# Designing an antibody Fv against elongation factor 1-beta

The target was elongation factor 1-beta: MGEVAVQYKIMPDPDIEVNVDDLMNLLQNLDESLGKVHNVEKKPLAFGLMFIELHAVIEDAEGLIDKFEAEMSSIEGVGEIEVLGMGRLL

The starting Fv, numbered sequentially along its heavy (H:) and light (L:) chains, was: VH: QVQLVQSGAEVKKPGASVKVSCKASGYFFKFDFIHWVRQAPGQGLEWMGYIYVRRGSAKYNEKFRGKATMTSDTSASTAYMELSSLRSDDTAVYYCARTKLSDPSMGYWGQGTTVTVSS VL: DIVMTQSPSTLSASVGDRVTITCKASQDILYFLAWYQQKPGKAPKLLISDADTLQSGVPSRFSGSGSGTEFTLTISSLQPDDFATYFCQQYYLLPPTFGQGTKLEIK

Modelled complex:
């Protein structure tokens, strides 16, 4: 059974007033059926903005990565999601 | 290739206003910030503000609040900066520059628009 | 506002020289620093972002280093095309601010 580790850079929408810590909590508590979140960190981005670095493990099955990313994008206050790295496990 | 093309040079009298345009070509504006940077003759660079084009929302350097108004027209891939109540010390070259939400470095600059304010 | 102080203000050098330009921030800006080159009548050109990341198409003789409050731009062997004014810029906090510039002149 194969899994993929994905490292994400999640930029909050700069125009939506959201507490970055609340957004991190929402991301940490995503439904594990889509993917398992292992680590969530708040980091400086630029211009006084913060981004969230998120590490997830997702089953290596067709469409699951896309569904996980769509679920993250659906959260109010999420602006842009960038994949920083991806690697197959096992 | 990404390019920013600005409107031509302007000569204005004190008290007038001017609107400078910055058009992106061959590119998508969704997560872009258009920054405005001025350079007075023989001087350094000064950030005036940006517009987040997805939302049409601007943030200003406090020094230029009330002087500059930044807007965008996403259907035309164009950002605008209007300067009001011009004074002779508003004489400068005005640049637009582009960053992305994911990449905040100013890698793309317009050619500059010279605004000259004289009596 | 974060004040960016460059040194020297003017630097005279010859083709082939190694030169170093220093930029100091009035407070910690982590690595959020860019270096620009500007020639008369032209827009600034981004050389280096995030203190040490060389931009595509920029010759490898340019390098950046530093973090926190002190940063350097180094040109390992000057070429005729390198005579220009150089600016540092912080983008850690609003407003982003530029150094005063360093004019690199032919000796």
């Amino acid at each position: 059974m194969g899994e993929v580790a994905v490292q994400y850079k999640i930029m909050p929408d700069p125009d939506i007033e959201v507490n970055v810590d609340d957004l991190m909590n929402l991301l940490q508590n995503l439904d594990e059926s889509l993917g398992k979140v292992h680590n969530v960190e708040k980091k400086p981005l630029a211009f006084g903005l913060m981004f969230i670095e998120l590490h997830a493990v997702i089953e290596d099955a067709e469409g699951l990565i896309d569904k996980f990313e769509a679920e993250m994008s659906s959260i109010e206050g999420v602006g842009e999601i960038e994949v920083l790295g991806m690697g197959r496990l096992l | 290739q990404v390019q920013l093309v600005q409107s031509g040079a302007e000569v204005k009298k004190p008290g007038a206003s001017v609107k400078v345009s910055c058009k992106a070509s061959g590119y998508f504006f969704k997560f872009d910030f258009i920054h405005w940077v001025r350079q007075a003759p023989g001087q350094g660079l000064e950030w005036m503000g940006y517009i987040y084009v997805r939302r049409g929302s601007a943030k200003y350097n406090e020094k230029f609040r009330g002087k500059a108004t930044m807007t965008s027209d996403t259907s035309a891939s164009t950002a605008y900066m209007e300067l009001s109540s011009l004074r002779s010390d508003d004489t400068a070259v005005y640049y637009c520059a582009r960053t992305k939400l994911s990449d905040p470095s100013m890698g793309y600059w317009g050619q500059g628009t010279t605004v000259t304010v004289s009596s | 506002d974060i004040v960016m102080t460059q040194s020297p203000s003017t630097l005279s050098a010859s083709v082939g020289d190694r030169v170093t330009i220093t930029c100091k921030a009035s407070q910690d800006i982590l690595y959020f620093l860019a270096w620009y080159q500007q020639k008369p009548g032209k827009a600034p050109k981004l050389l280096i972002s995030d203190a040490d990341t060389l931009q595509s198409g920029v010759p490898s003789r340019f390098s950046g280093s530093g973090s926190g409050t002190e940063f350097t731009l180094t040109i390992s062997s000057l070429q005729p095309d390198d005579f220009a004014t150089y600016f540092c810029q912080q983008y850690y906090l609003l407003p982003p601010t530029f150094g005063q510039g360093t004019k690199l002149e032919i000796k």

All structures and effects on binding were computed, not measured.

Trial 1. The variant with P to Y at position L:96 showed far poorer predicted binding than the starting design. The proline, in CDR-L3, had rested against target F47. With tyrosine the complex could not be modelled reliably, so crowding by the large ring is only a possible explanation.

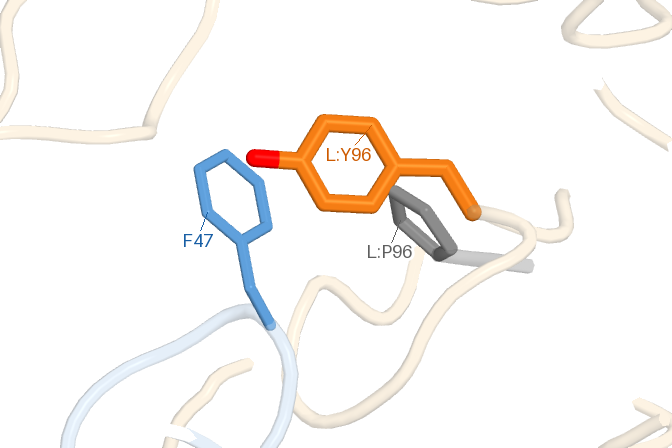
P to Y at position L:96 beside target F47, with the old side chain gray, the new one orange and the target blue. Only one of the repeated predictions is pictured each time, with dashes for its possible hydrogen bonds; some don't hold up in repeat predictions, and the text doesn't count them.

Trial 2. Per the model, P to K at position H:104 probably impaired recognition of the target. This CDR-H3 proline had lain against target A46 and F47. The lysine's placement was uncertain, but its charge may have suited that nonpolar patch poorly.

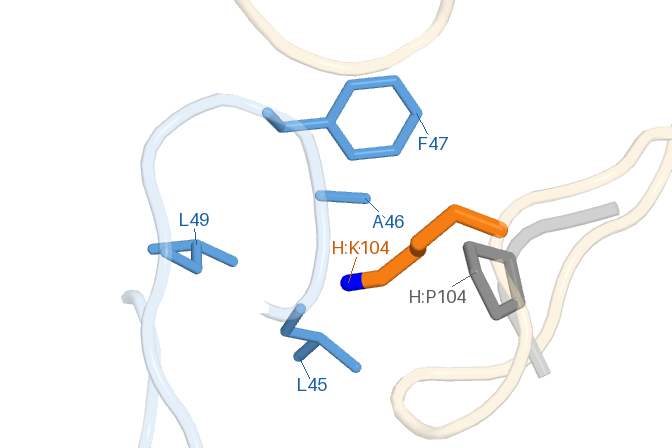
P to K at position H:104, with target L45, A46, F47 and L49.

Trial 3. With R to Y at position H:54, the binder was predicted to hold the target about as tightly. A salt bridge from CDR-H2 to target D13 gave way to a glancing contact, while H:L101 shifted from target P14 to L45 and L49. The bridge seemed dispensable, but the replacement was not kept.

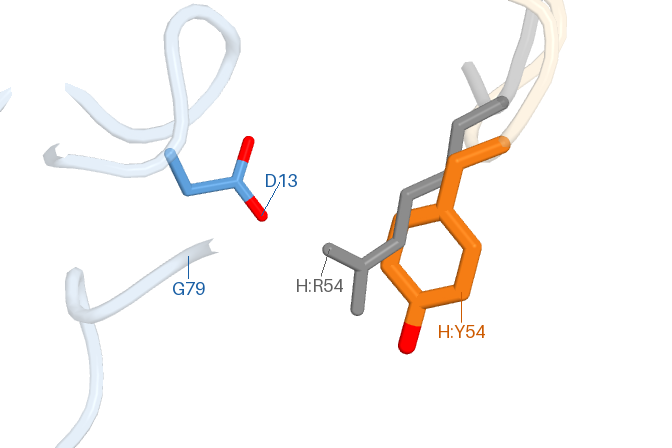
R to Y at position H:54, with target D13 and G79.

Trial 4. Introduced into the working design, still the starting sequence, F to R at position H:31 produced a loss in predicted binding. The CDR-H1 phenylalanine had covered target G79 and E80. Arginine touched only E80 and, despite their opposite charges, formed no salt bridge that might have compensated.

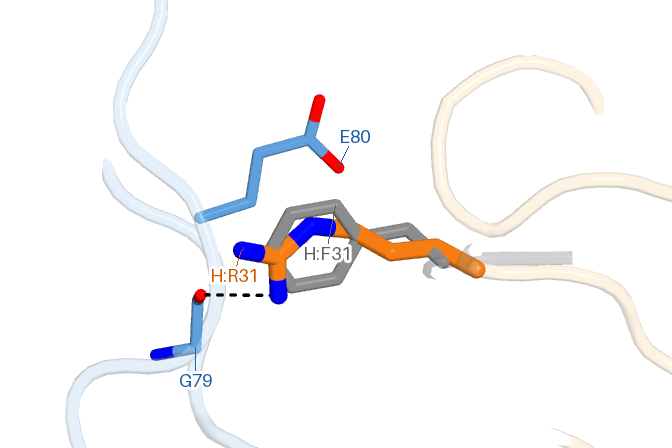
F to R at position H:31, with target G79 and E80.

Trial 5. The variant combining R to H at position H:54, T to F at H:99 and P to K at H:104 showed poorer predicted binding. Histidine lost the bridge to target D13, phenylalanine reached target A46 and F47, and lysine left those two to hydrogen-bond with the backbone of target L45. L:Y92 also lost its backbone hydrogen bond to target F47. No single replacement could be blamed, although the lysine had already hurt alone.

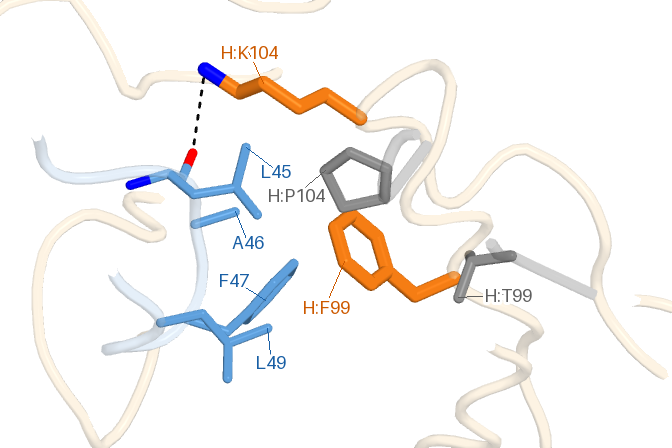
P to K at position H:104 and T to F at H:99, with target L45, A46 and F47.

Trial 6. According to the model, S to Y at position H:102 probably weakened recognition. The CDR-H3 serine had touched target M11 and made a backbone hydrogen bond to target K9. Tyrosine may have been too bulky, though no dependable structure emerged to show it.

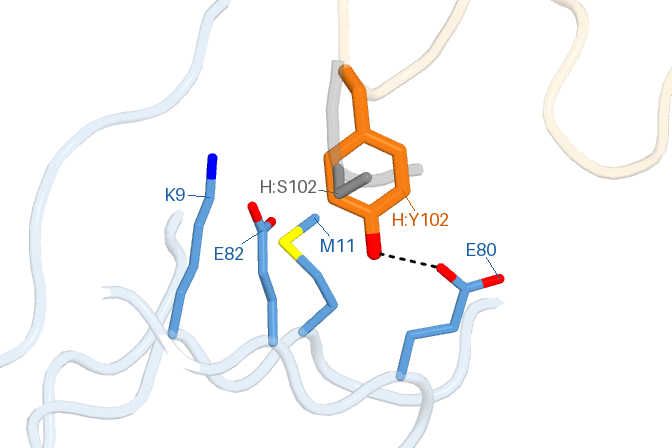
S to Y at position H:102, with target K9, M11, E80 and E82.

Trial 7. With F to R at position H:31, H to L at H:35 and S to Q at H:102, the binder was predicted to bind less tightly. The original residues had met the target at G79 and E80, at F47, and at K9 and M11, respectively. The new arrangement was unresolved, and only the arginine had been tried alone.

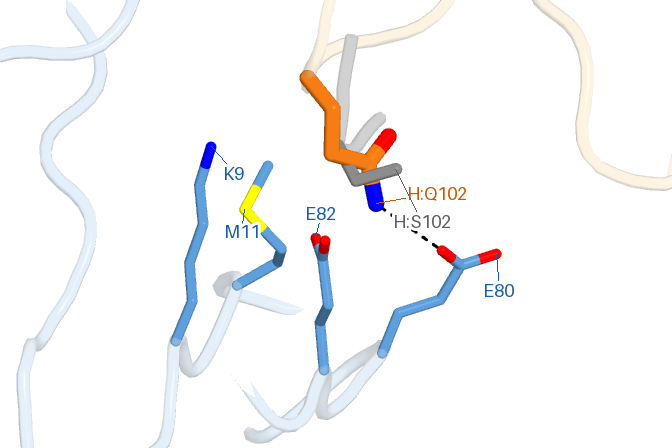
S to Q at position H:102, with target K9, M11, E80 and E82.

Trial 8. Introduced into the working design, P to L at position L:96 produced a gain in predicted binding and was carried forward. Leucine kept the contact with target F47, and H:F33 and H:Y50 joined it around that ring. H:K100 gained a salt bridge to target E80, while H:Y52 let go of target D15 and H:L101 of target P14. Leucine plausibly completed a hydrophobic pocket too snug for tyrosine.

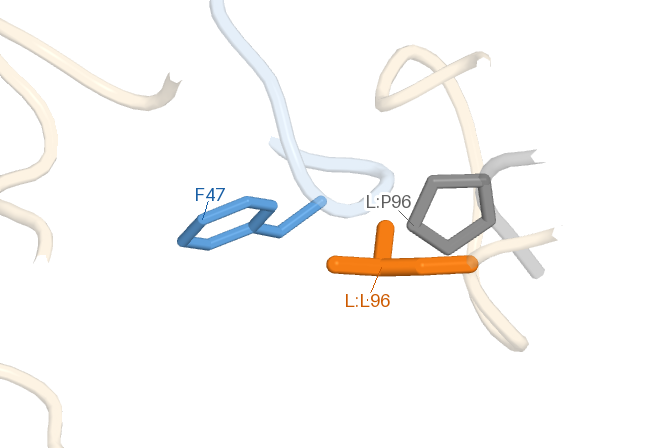
P to L at position L:96, with target F47.

Trial 9. The variant with F to I at position L:32 showed better predicted binding and became the working design. In CDR-L1, phenylalanine had pressed against target P44 and L45, which isoleucine only grazed, while H:S102 picked up contact with target M11. These contacts do not readily explain the gain, though a smaller side chain may have let neighboring loops settle.

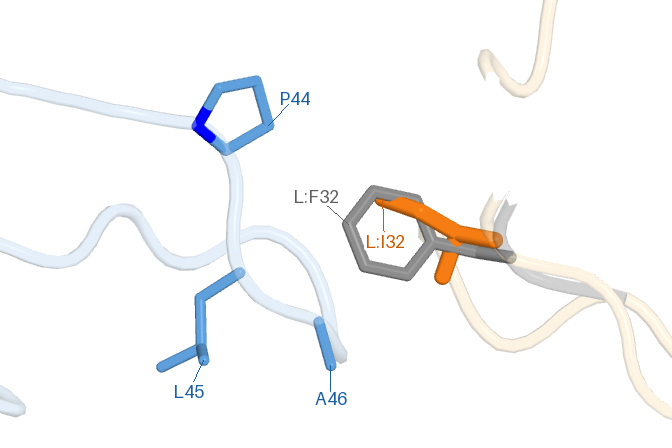
F to I at position L:32, with target P44, L45 and A46.

Trial 10. Per the model, F to L at position H:29, I to F at L:32 and Y to D at L:92 together greatly impaired recognition. Position H:29 made no lasting target contact either way, and aspartate preserved the backbone hydrogen bonds to target F47 and G48. Phenylalanine returned to target P44 and L45, reversing the previous helpful replacement. A charge beside the target's hydrophobic loop may have added to the cost.

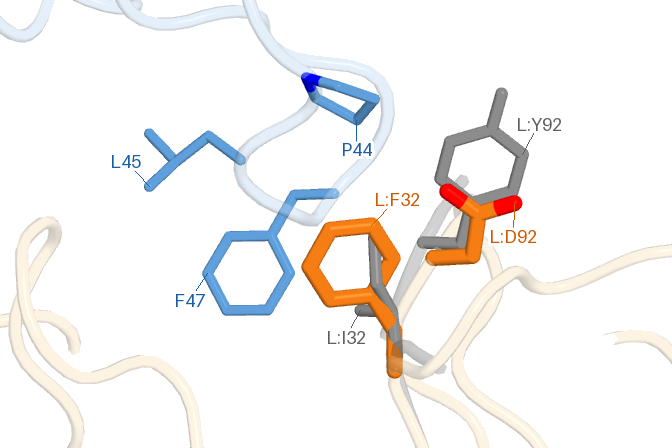
Y to D at position L:92 and I to F at L:32, with target P44, L45 and F47.

Trial 11. With F to N at position H:31, L to D at L:30 and L to Q at L:93, the binder was predicted to bind more tightly, and all three were kept. Asparagine hydrogen-bonded to target E80, which neither phenylalanine nor arginine had done. Aspartate stayed against target P44, and glutamine, like leucine, only brushed target F47 and G48. Among other shifts, H:R55 gained a salt bridge to target D15 as H:R54 lost its bridge to D13, and H:S102 lost a hydrogen bond to target E80. The credit belonged to the three replacements as a group.

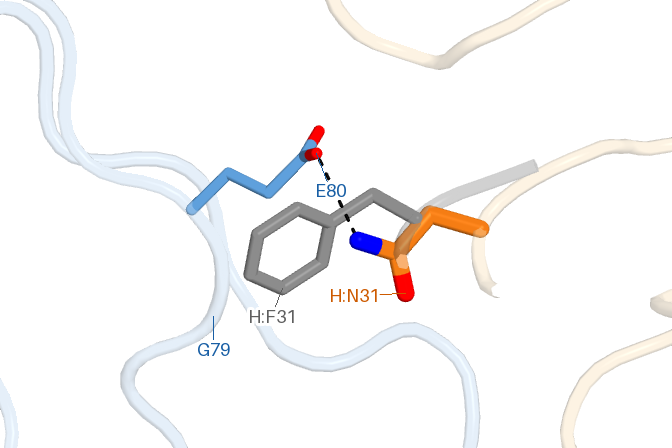
F to N at position H:31, with target G79 and E80.

Trial 12. Introduced into this new working design, Y to F at position H:50, L to F at H:101 and L to I at L:94 produced a large loss in predicted binding. H:F50 and L:I94 still touched target F47. H:F101, however, kept target P14 while abandoning L45, F47 and L49 for M11 and P12. Leaving that hydrophobic patch may have been costly, but the replacement was not tested alone.

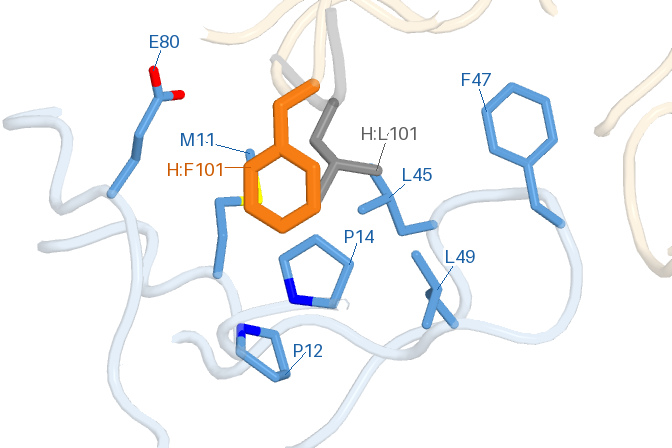
L to F at position H:101, with target M11, P12, P14, L45, F47 and L49.

Trial 13. The variant with P to L at position H:104 showed far poorer predicted binding. Leucine retained target A46 and F47 and added L45, but H:L101 again lost target L45, F47 and L49, moving toward M11 and G79. Since lysine had also fared worse here, proline's rigid ring may have been holding CDR-H3 in shape.

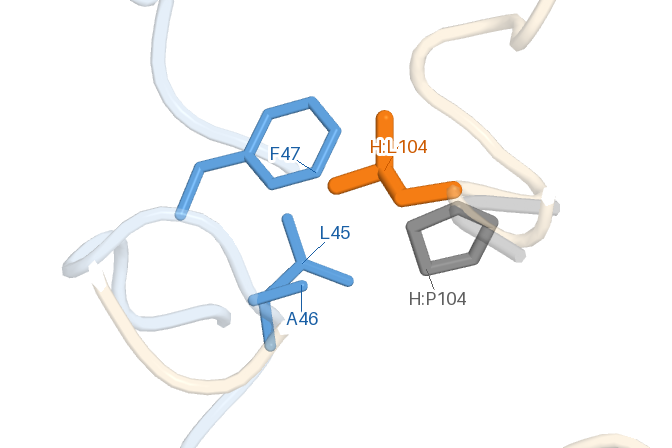
P to L at position H:104, with target L45, A46 and F47.

Trial 14. In the model, S to H at position H:102 probably impaired recognition. Histidine stayed on target M11 and added a hydrogen bond to target E82, so the contacts do not account for the loss. Together with the tyrosine result, it suggested a preference for a small residue.

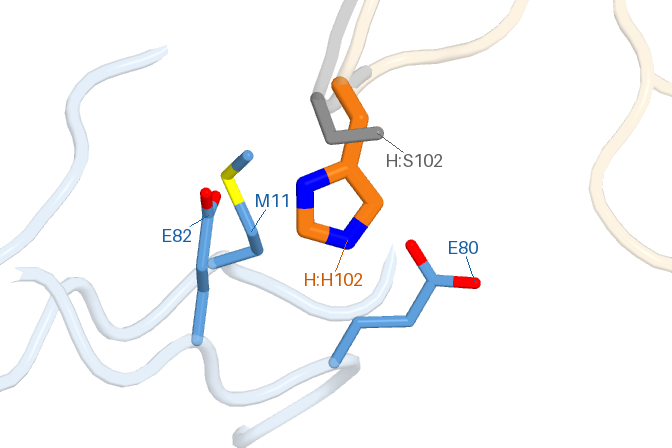
S to H at position H:102, with target M11, E80 and E82.

Trial 15. With F to V at position H:33, the binder was expected to bind far less tightly. The CDR-H1 phenylalanine had spanned target P14 and F47, linking two separate loops. Valine, apparently too short, held neither, and H:Y52 lost contact with target D15.

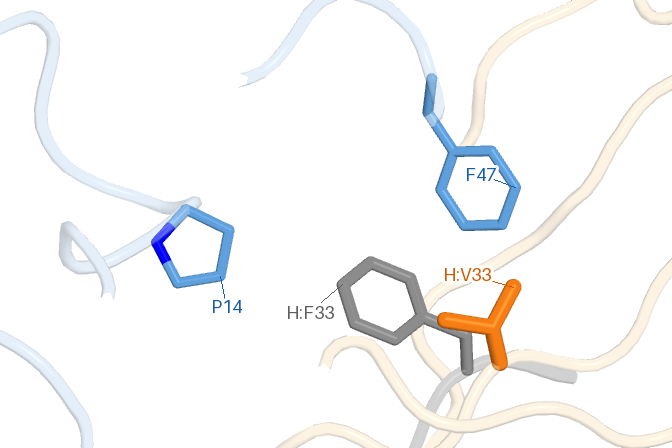
F to V at position H:33, with target P14 and F47.

Trial 16. Introduced together, F to L at position H:33, I to L at L:32 and L to F at L:96 produced a steep drop in predicted binding. The outgoing residues had touched target P14, P44 and F47, and their successors could not be placed with confidence. The result echoed the earlier costs of shrinking H:33 and putting an aromatic ring at L:96, without separating them.

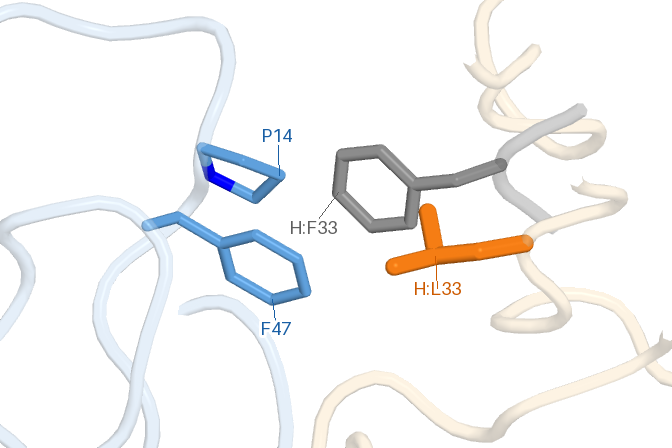
F to L at position H:33, with target P14 and F47.

Trial 17. The variant with Y to I at position H:50, P to L at H:104 and L to F at L:94 showed much poorer predicted binding. All three positions still touched target F47, but H:F33 no longer did. H:R55 lost its bridge to target D13 and H:S57 its hydrogen bond to D15, although H:Y52 and H:R54 made new polar contacts with D15. Leucine at H:104, very damaging alone, may explain much of this.

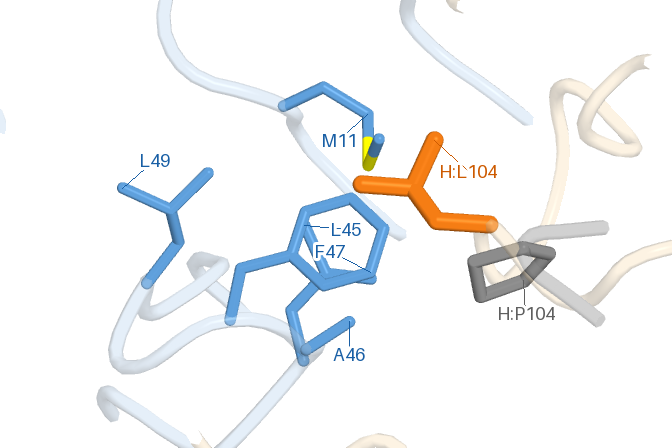
P to L at position H:104, with target M11, L45, A46 and F47.

Trial 18. Per the model, T to L at position H:99 severely impaired recognition. The CDR-H3 threonine had only skimmed target F47. A larger residue may have crowded the pocket, but the modelled complex was too uncertain to tell.

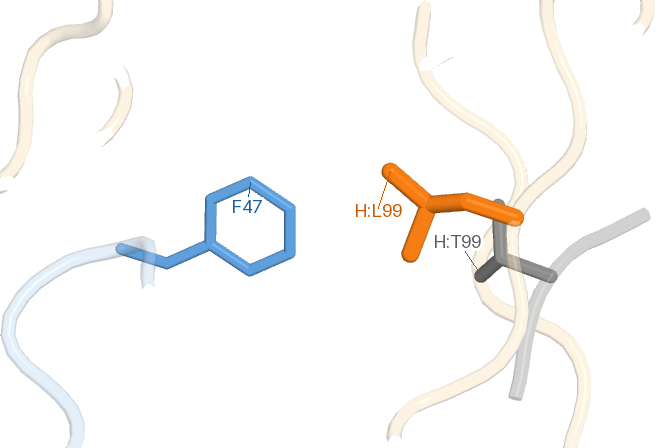
T to L at position H:99, with target F47.

The best design carried the replacements from trials 8, 9 and 11, and was predicted to bind far better than the start: VH: QVQLVQSGAEVKKPGASVKVSCKASGYFFKNDFIHWVRQAPGQGLEWMGYIYVRRGSAKYNEKFRGKATMTSDTSASTAYMELSSLRSDDTAVYYCARTKLSDPSMGYWGQGTTVTVSS VL: DIVMTQSPSTLSASVGDRVTITCKASQDIDYILAWYQQKPGKAPKLLISDADTLQSGVPSRFSGSGSGTEFTLTISSLQPDDFATYFCQQYYQLPLTFGQGTKLEIK

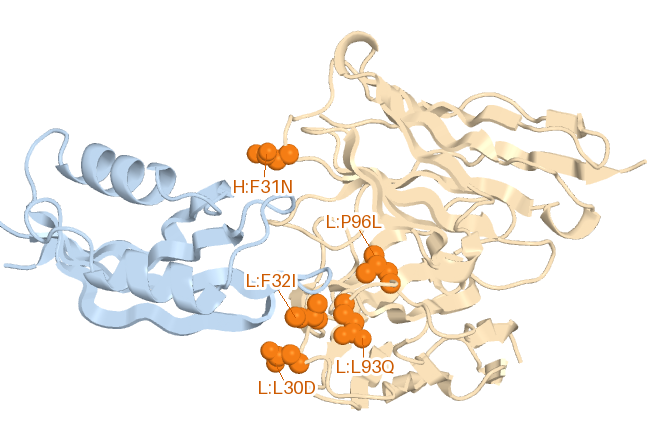
The final complex, with the target pale blue, the binder pale orange and side chains that differ from the start as orange spheres.

Overall, the predictions favored a binder that enclosed target F47, using H:F33, H:H35, H:Y50, H:L101, H:P104, L:Y91, L:L94 and L:L96, with backbone hydrogen bonds from L:Y91 and L:Y92. The clearest preferences were an aromatic ring at H:33, proline at H:104, leucine at L:96, small residues at H:99 and H:102, and isoleucine over phenylalanine at L:32, beside target P44.

Around that core, the favored design met the target's acidic residues with polar partners: H:R55 for D13 and D15, H:S57 for D15, and H:N31 for E80, though none was tested alone. The predictions argued against aromatic rings at L:96, arginine at H:31 and extra bulk in CDR-H3, even when a larger side chain made new contacts.